# A nanobody against a bacterial HPr domain

A tyrosine sits on a β-strand near the N-terminus of the target, a bacterial HPr domain-containing protein. Its broad ring and polar hydroxyl stand out among neighbours that are largely charged or aliphatic. The binder is a 117-residue nanobody whose starting form has no reliably modelled position on this target.

Target sequence: MNYGERLVTVENRLGLHARPAAELVKLAAKFESEITISKDEMAVNGKSILGVMTLAAECGSVLLLKAEGADAERAVEELAKLLAHNYQEE

Starting nanobody: EVQLVESGGGLVQPGGSLRLSCVGSGRISDLRSVGWYRQAPGQEPEFLARIMNDGRIHYADSVKGRFTISRDLAKSTVYLQMDYLKPEDTAVYYCNALRPGGGGIAWGQGTQVTVSS

Predicted structure:
Amino acid sequence: MNYGERLVTVENRLGLHARPAAELVKLAAKFESEITISKDEMAVNGKSILGVMTLAAECGSVLLLKAEGADAERAVEELAKLLAHNYQEE
Amino acid sequence: EVQLVESGGGLVQPGGSLRLSCVGSGRISDLRSVGWYRQAPGQEPEFLARIMNDGRIHYADSVKGRFTISRDLAKSTVYLQMDYLKPEDTAVYYCNALRPGGGGIAWGQGTQVTVSS
Repeated sequence: MNYGERLVTVENRLGLHARPAAELVKLAAKFESEITISKDEMAVNGKSILGVMTLAAECGSVLLLKAEGADAERAVEELAKLLAHNYQEE
Repeated sequence: EVQLVESGGGLVQPGGSLRLSCVGSGRISDLRSVGWYRQAPGQEPEFLARIMNDGRIHYADSVKGRFTISRDLAKSTVYLQMDYLKPEDTAVYYCNALRPGGGGIAWGQGTQVTVSS
């Protein structure tokens, strides 16, 4: 059993809205591990689009990524990179 | 509803030891897990250790062998024993707790650890 954990700050200026949430869920689905994303008082399934959007994570929000499974460490590493990415490049 | 308070930080010389405490105002056994993070100025928070409610323990490679997490359920307290401290261990140390059933994260306010000669 493997375990991965990472804190990440949402860097997208508009937060974790529909487009970046969809990209996050799509990436998370590639991993076998169970993935949990937590913000403040809420924790959601990282493979659920409705769950991720319910977080309503704004820019600057600190999220806890947790994964349990065979690929857990890779999963949190890749998901943290995605969440730290700023989709609004000008 | 849980409030967490860290204590035990301070100034220590390289090679020294400190024991941090994380005291919960609620029942610590009602929490999914309790863990420790640290953050130095200008750096991202770093995971150190977590003890699960079933007793499993996870450490970051950077502190394995030097740091030990433990708990005392009767005192609603989780400890982080830090040995062979180095200047690079200087940071604010935070505990957090994961609540059951999608309840999210509770954080403490942090305690400063400074390792300096």

All structures here are computer-generated, and all effects on binding are predicted from them rather than measured. Residues are numbered sequentially along each chain, without an antibody numbering scheme. Each round mutates the incumbent, the best nanobody so far.

## Round 1

With Arg50 to Tyr in CDR2 and Gly104 to Glu in CDR3, the binder is predicted to bind about as before. The variant does settle into a pose, with Tyr50 against the target's hydrophobic Leu50 and Met53, and Glu104 hydrogen-bonded to the target's Ser48. These contacts bring no clear advantage, and the starting design remains the incumbent.

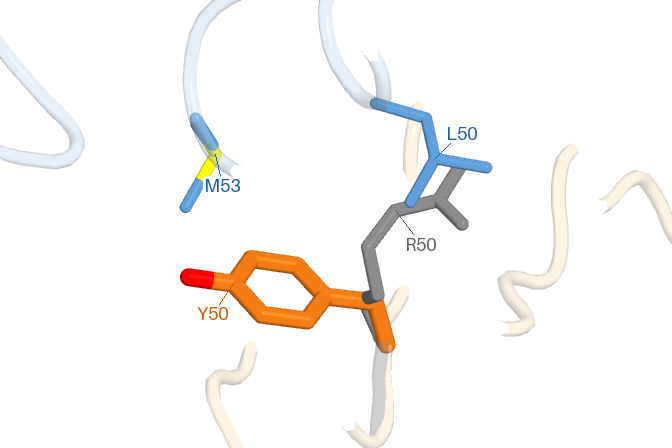
Arg50 to Tyr near target Leu50 and Met53, with the old binder laid onto the new pose (old side chain gray, new orange, target blue). The close-ups each come from a single predicted structure, whose polar contacts are dashed; the text follows the consensus of the predictions, so the two can differ.

## Round 2

Versus the incumbent, a variant carrying Arg50 to Thr, Leu98 to Ile and Gly104 to Ala is predicted to bind worse. Threonine removes a CDR2 charge, while the two CDR3 changes are modest and nonpolar. Neither design docks reliably, so contacts cannot explain the decline. The mutations are dropped.

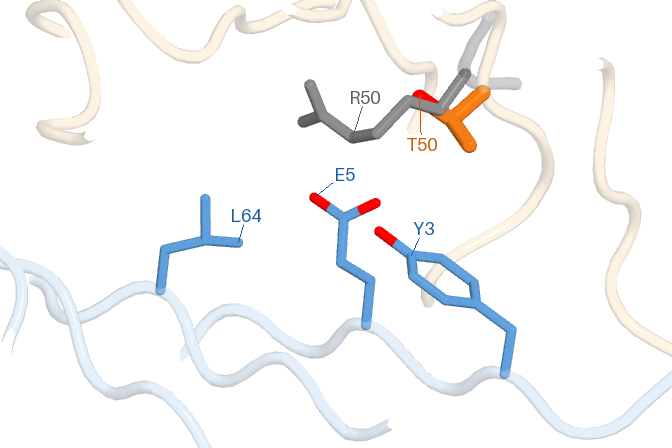
Arg50 to Thr, with target Tyr3, Glu5 and Leu64.

## Round 3

After Val34 to Met, His58 to Phe and Arg99 to Leu, one in each CDR, the binder is expected to bind much as before. The greater hydrophobicity yields no dependable pose, and the incumbent stays.

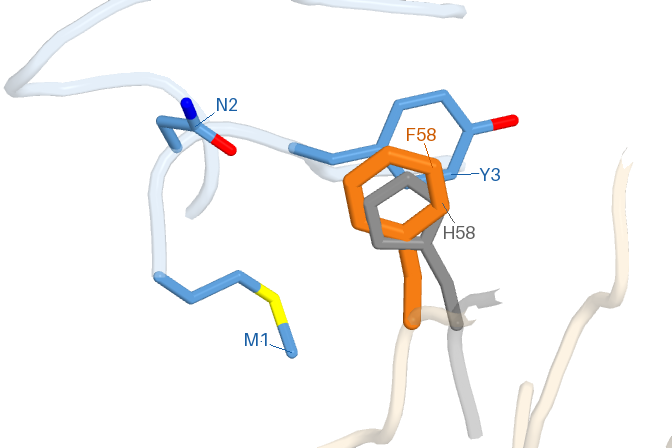
His58 to Phe, with target Met1, Asn2 and Tyr3.

## Round 4

Relative to the incumbent, Gly102 to Thr and Ile105 to His strengthen the predicted association. CDR3 now has a defined place. Thr102 forms a backbone-to-backbone hydrogen bond with the target's Ala43, and His105 does the same with its Asp40. His105 also hydrogen-bonds to target Ser38 and packs against Ser38, Lys39 and Leu64.

Histidine offers both a flat ring and polar nitrogens, which plausibly suits this mixed surface better than isoleucine. The gain belongs to the pair, and both are carried forward.

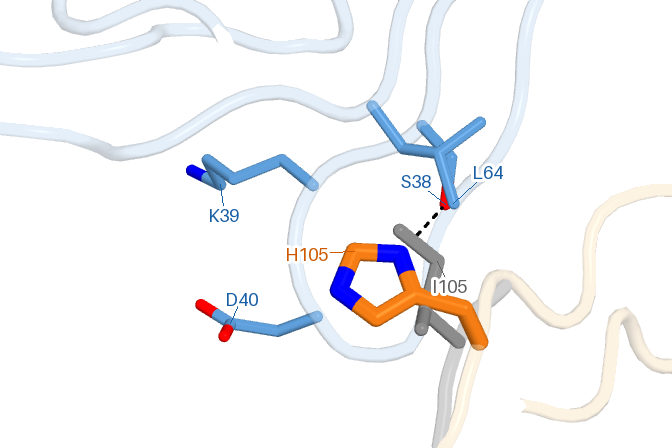
Ile105 to His, with target Ser38, Lys39, Asp40 and Leu64.

## Round 5

Benchmarked against the incumbent, the variant with Arg32 to Glu, His58 to Phe and Pro100 to Ser ranks far higher for predicted binding. In CDR1, Arg32 lies close to the target's Lys66, positive against positive; Glu32 turns that encounter into a salt bridge. His58 packs on the target's Tyr3, whereas the more hydrophobic Phe58 also reaches Met1. Position 100 makes no lasting contact in either form.

Elsewhere, binder Leu98 gains packing on target Leu64, while binder Phe47 loses it on Tyr3. The charge reversal is the most obvious explanation, though it is not isolated. All three mutations enter the incumbent.

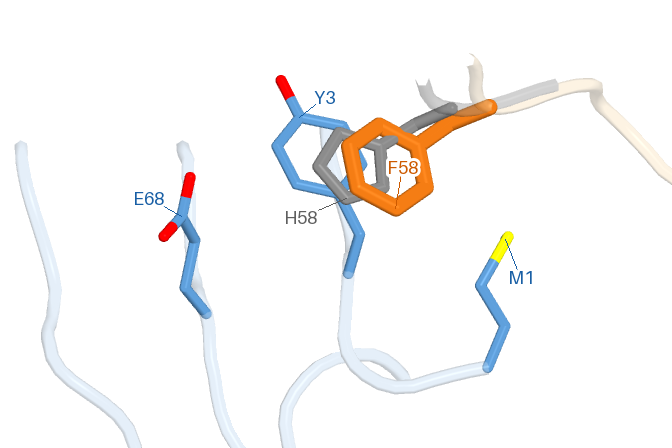
His58 to Phe, with target Met1, Tyr3 and Glu68.

## Round 6

Leu98 to Trp and Gly103 to Lys, both in CDR3, make the binder a poorer partner in the prediction. Where Leu98 rests on the target's Leu64, tryptophan also covers Thr36, Ser38 and Lys66. Lys103 only grazes the target's Asp40–Ala43 stretch, forming no salt bridge with its acids. The contacts do not explain the loss, but a wider footprint is evidently no guarantee of improvement. Neither mutation is kept.

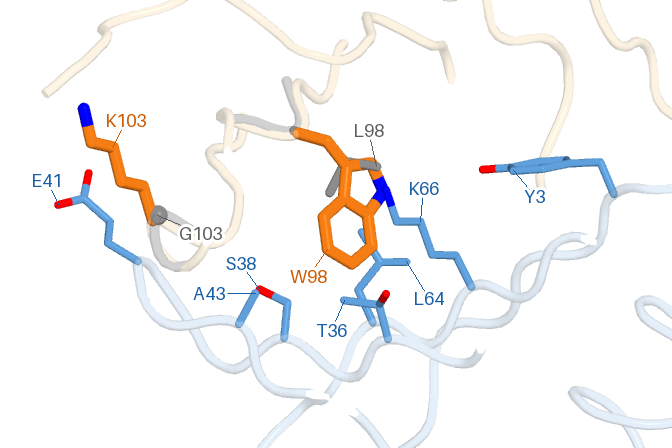
Leu98 to Trp and Gly103 to Lys, with target residues including Thr36, Ser38, Glu41, Leu64 and Lys66.

## Round 7

With Arg50 to Lys, Phe58 to Ser and Tyr59 to Pro, all in CDR2, the binder is predicted to bind far less readily. In the incumbent, Arg50 packs against the target's Glu5 and forms a salt bridge with it, Phe58 covers target Met1 and Tyr3, and Tyr59 brushes Met1. The variant has no reliable pose. Serine cannot replace an aromatic surface, and proline may distort the backbone. The incumbent stands.

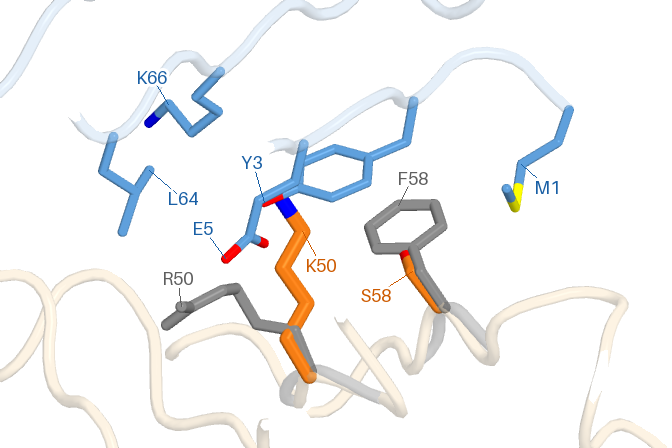
Arg50 to Lys and Phe58 to Ser, laid onto the earlier pose, with target residues including Met1, Tyr3 and Glu5.

## Round 8

Versus the incumbent, Arg50 to Lys with Thr102 to Val is predicted to bind far worse. Both changes look conservative, yet the defined pose disappears, and with it the Arg50 salt bridge to target Glu5 and the Thr102 backbone bond to target Ala43. Lysine keeps the charge but lacks arginine's flat, multiply hydrogen-bonding guanidinium, and valine lacks threonine's hydroxyl. Either difference could matter, and both mutations are discarded.

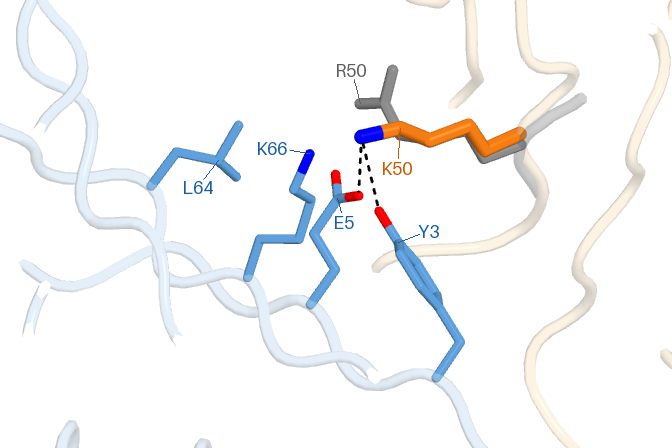
Arg50 to Lys, with target Tyr3, Glu5, Leu64 and Lys66.

## Round 9

After Arg50 to Leu, Phe58 to Asp and Arg99 to Lys, the binder is expected to bind much more loosely. No dependable pose remains. Leucine cannot form a salt bridge with the target's Glu5, and aspartate is a poor substitute for a ring lying on its Met1 and Tyr3. Lysine could in principle keep the bridge from Arg99 to target Glu41, so the first two changes seem the likelier causes. None is retained.

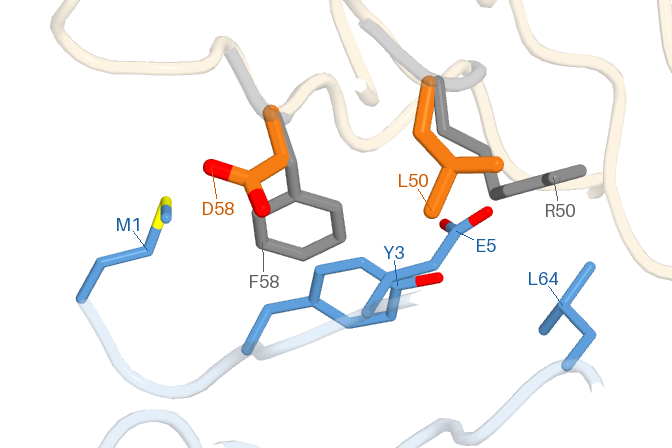
Arg50 to Leu and Phe58 to Asp, laid onto the earlier pose, with target Met1, Tyr3, Glu5 and Leu64.

## Round 10

Relative to the incumbent, Ser33 to Gly, Val34 to Met and Thr102 to Phe strengthen the modelled association. The two CDR1 positions have no persistent target contact before or after. Phe102 keeps the backbone bond to the target's Ala43 and spreads its ring across Thr36, Ala43, Val44 and Asn45.

Binder Phe47 and Arg50 now pack on target Tyr3, although Arg50 retains only its salt bridge at Glu5 and binder Glu32 approaches the like-charged target Glu68. The added packing may account for the gain, but indirect help from CDR1 is possible. This variant becomes the incumbent.

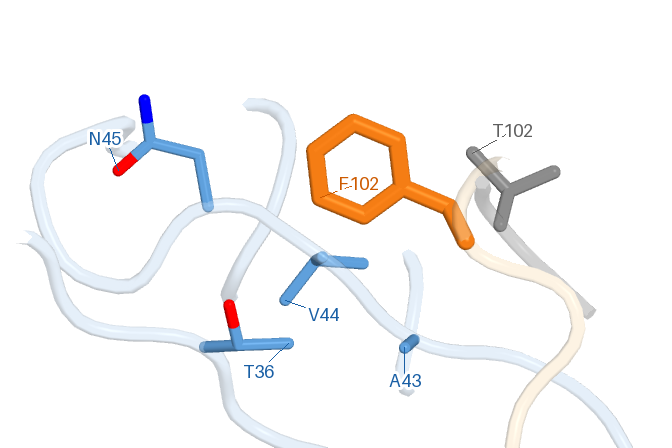
Thr102 to Phe, with target Thr36, Ala43, Val44 and Asn45.

## Round 11

Benchmarked against the incumbent, the variant with Leu31 to Phe in CDR1 and Asn53 to Ser in CDR2 ranks about equally for predicted binding. Neither position engages the target steadily with either side chain, which fits the indifference. The incumbent is unchanged.

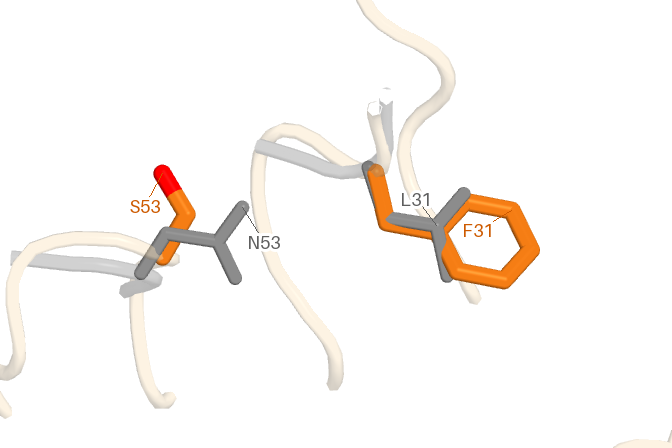
Leu31 to Phe and Asn53 to Ser, with no target residue near enough to draw.

## Round 12

Arg56 to Glu, Leu98 to Tyr and Gly104 to Ser make predicted binding far worse. Reversing the charge at CDR2 position 56 removes a salt bridge to the target's Glu68. Tyr98 still packs on target Leu64, and Ser104 gains a backbone bond to target Asp40, which glycine only skims. However, Phe102 loses its backbone bond to target Ala43, and Arg50 leaves target Tyr3. The lost bridge and a displaced CDR3 may both contribute. The variant is set aside.

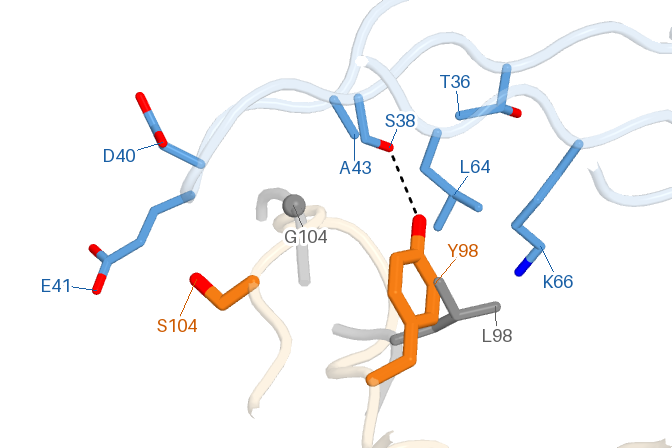
Leu98 to Tyr and Gly104 to Ser, with target residues including Asp40, Ala43 and Leu64.

## Round 13

With Leu98 to Ile, Gly103 to Arg and Gly104 to Asp, the binder is predicted to bind much less readily. Ile98 loses contact with the target's Leu64. In place of two lightly touching glycines, Arg103 packs on target Glu41 and Asp104 brings a repelling charge near that same acid. The pose shifts, moving Phe102 onto target Leu64 and Leu65 and breaking the bridge from Glu32 to target Lys66. The glycines may supply flexibility that the loop needs, and the incumbent keeps them.

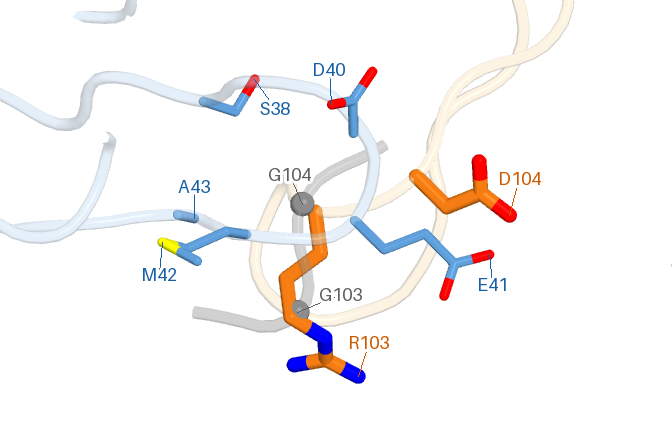
Gly103 to Arg and Gly104 to Asp, with target Ser38 and Asp40 through Ala43.

## Round 14

Versus the incumbent, Asp30 to Ser with Leu31 to Phe is predicted to bind about equally well. Both CDR1 positions stay without regular target contacts. Phe102 loses its packing on target Thr36 at no evident cost. The mutations are not adopted.

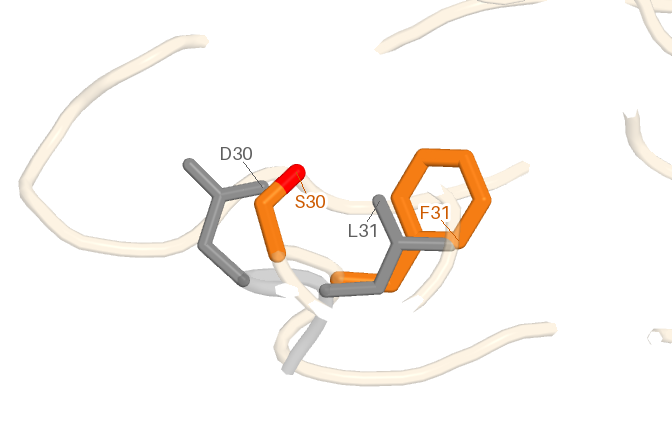
Asp30 to Ser and Leu31 to Phe, with no target residue within drawing range.

## Round 15

After Arg50 to Asp, Arg56 to Glu and Phe102 to Ile, the binder is expected to bind far more loosely. Two arginines that paired with the target's Glu5 and Glu68 are now acids themselves, and the nanobody adopts a different pose. Asp50 hydrogen-bonds to target Ser48 and the backbone of Ile49 and Leu50, Glu56 pairs with target Lys26, and Ile102 has no stable contact. Charge repulsion probably disfavors the former site, and the new contacts do not compensate. The incumbent holds.

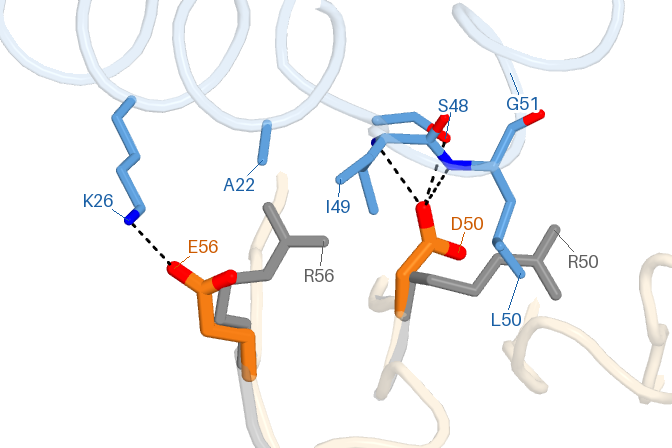
Arg50 to Asp and Arg56 to Glu, with the old binder laid onto the new pose, near target residues including Lys26, Ser48, Ile49 and Leu50.

## Round 16

Relative to the incumbent, Glu32 to Gln, Phe58 to Asn and Leu98 to Tyr greatly weaken the predicted association. The variant cannot be placed with confidence. Glutamine lacks the charge that pairs with the target's Lys66, asparagine lacks the ring that covers its Met1 and Tyr3, and tyrosine adds bulk at its Leu64. Their separate shares are unknown, and all are dropped.

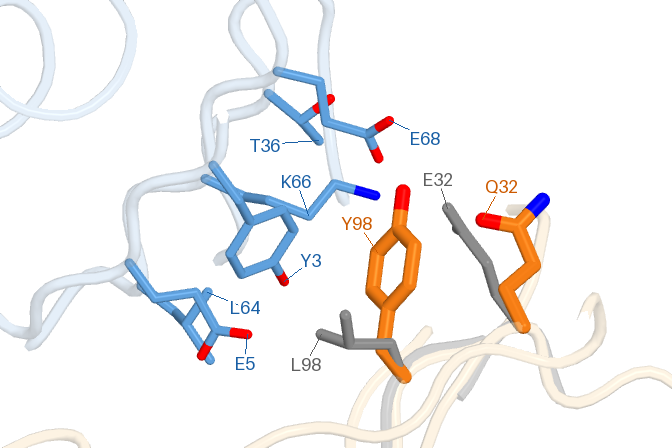
Leu98 to Tyr and Glu32 to Gln, laid onto the earlier pose, with target residues including Leu64, Lys66 and Glu68.

## Round 17

Benchmarked against the incumbent, the variant with Met52 to Phe, Phe58 to Tyr and Phe102 to Gly ranks about the same for predicted binding. Phe52 packs on the target's Tyr3, which Met52 only brushes, and Tyr58 keeps Tyr3 while losing Met1. Gly102 gives up the ring's packing but preserves the backbone bond to target Ala43. Either the new CDR2 contact offsets that loss, or the ring at 102 matters less than its footprint suggests. The incumbent remains.

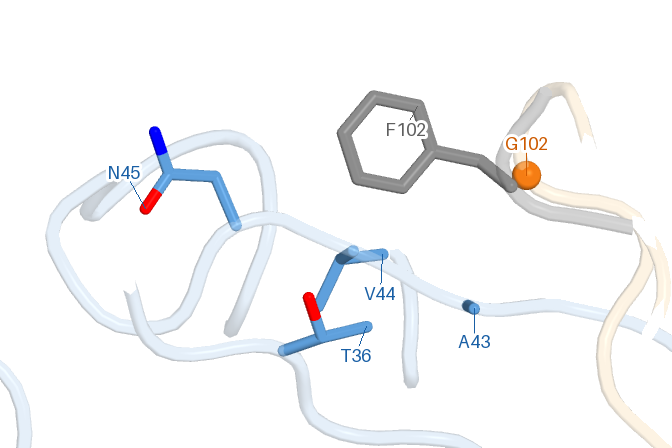
Phe102 to Gly, with target Thr36, Ala43, Val44 and Asn45.

## Round 18

Arg50 to Lys and Phe102 to Leu make the binder far weaker in the prediction. Lys50 retains the salt bridge to the target's Glu5 and the packing on its Tyr3. Leu102 keeps the backbone bond to target Ala43 but packs on that residue alone. Such modest changes in contact do not explain so large a drop. Because glycine is tolerated at 102 in round 17, while every Lys50 variant fares badly, suspicion falls on the lysine, though it is never tested alone. Neither mutation is kept.

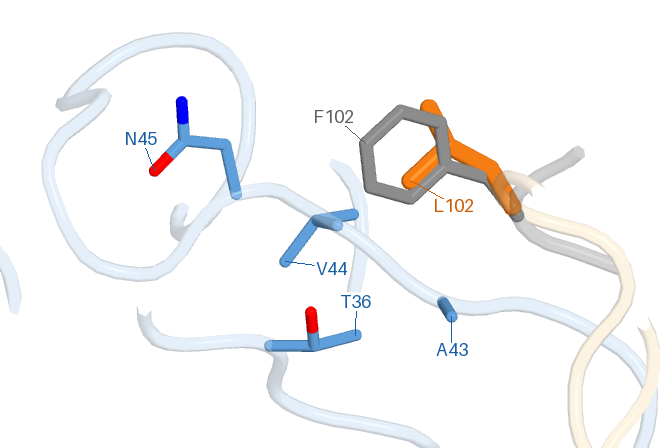
Phe102 to Leu, with target Thr36, Ala43, Val44 and Asn45.

## Round 19

With Leu98 to Met, Gly103 to Asp and Gly104 to Ser, the binder is predicted to bind far less readily. Met98 no longer packs on the target's Leu64. The former glycines make firmer contacts, Asp103 through a salt bridge to target Lys66 and Ser104 by packing on target Glu41. Yet Glu32 loses its own bridge to Lys66, and Arg50 slips off target Tyr3. The new bridge apparently replaces an existing one at the expense of the surrounding fit. The incumbent stays.

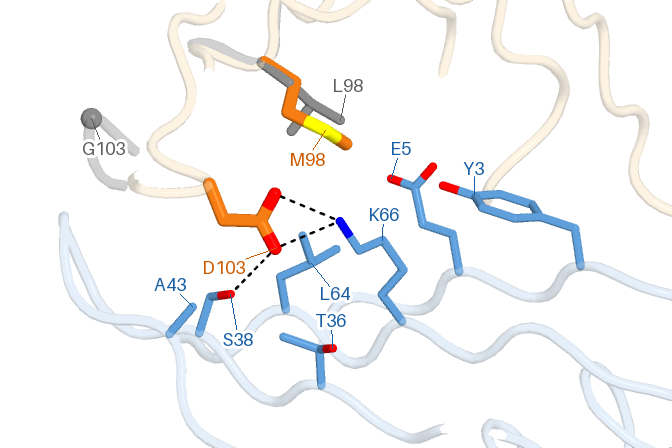
Gly103 to Asp and Leu98 to Met, with the old binder laid onto the new pose, near target residues including Leu64 and Lys66.

## The resulting design

The best design is that of round 10, which has a confidently modelled interface and is predicted to bind far better than the start. It carries Arg32 to Glu, Ser33 to Gly, Val34 to Met, His58 to Phe, Pro100 to Ser, Gly102 to Phe and Ile105 to His.

Final nanobody: EVQLVESGGGLVQPGGSLRLSCVGSGRISDLEGMGWYRQAPGQEPEFLARIMNDGRIFYADSVKGRFTISRDLAKSTVYLQMDYLKPEDTAVYYCNALRSGFGGHAWGQGTQVTVSS

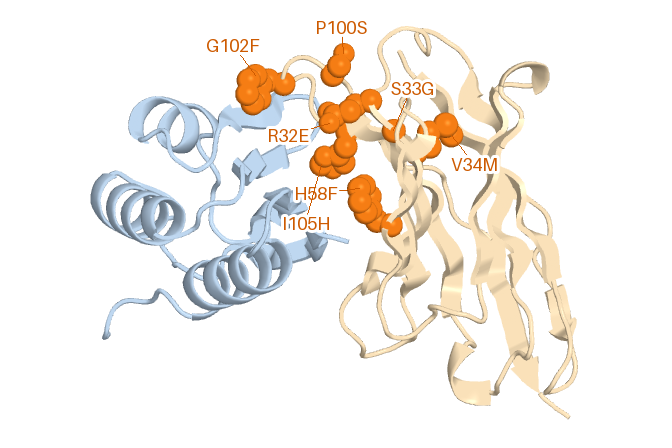
The whole final complex, target pale blue and binder pale orange, with side chains that differ from the start as orange spheres.

## What this target wants

The predictions favor a binder that lies across the target's strands and matches their charges: Glu32 opposite target Lys66, Arg50 opposite Glu5, and Arg56 opposite Glu68. They also favor an aromatic residue at 58, phenylalanine or tyrosine, against target Tyr3.

In CDR3, the favored arrangement places Leu98 on target Leu64, His105 beside target Ser38 and Asp40, and the backbone of residue 102 against target Ala43. Phenylalanine adds packing at 102 but appears replaceable. The unmutated framework contributes too: Tyr37, Pro45 and Trp107 pack on target Leu7, Tyr37 and Phe47 meet target Glu5, and Glu44 pairs with target Arg6.

Because mutations always come in groups, the cautions are inferences. The predictions disfavor replacing Arg50, even with lysine, removing the charge match at 32 or 56, putting small polar residues at 58, exchanging Leu98, and giving Gly103 or Gly104 a side chain in this pose. Changes at 30, 31 and 53, which lack steady target contact, offer little either way.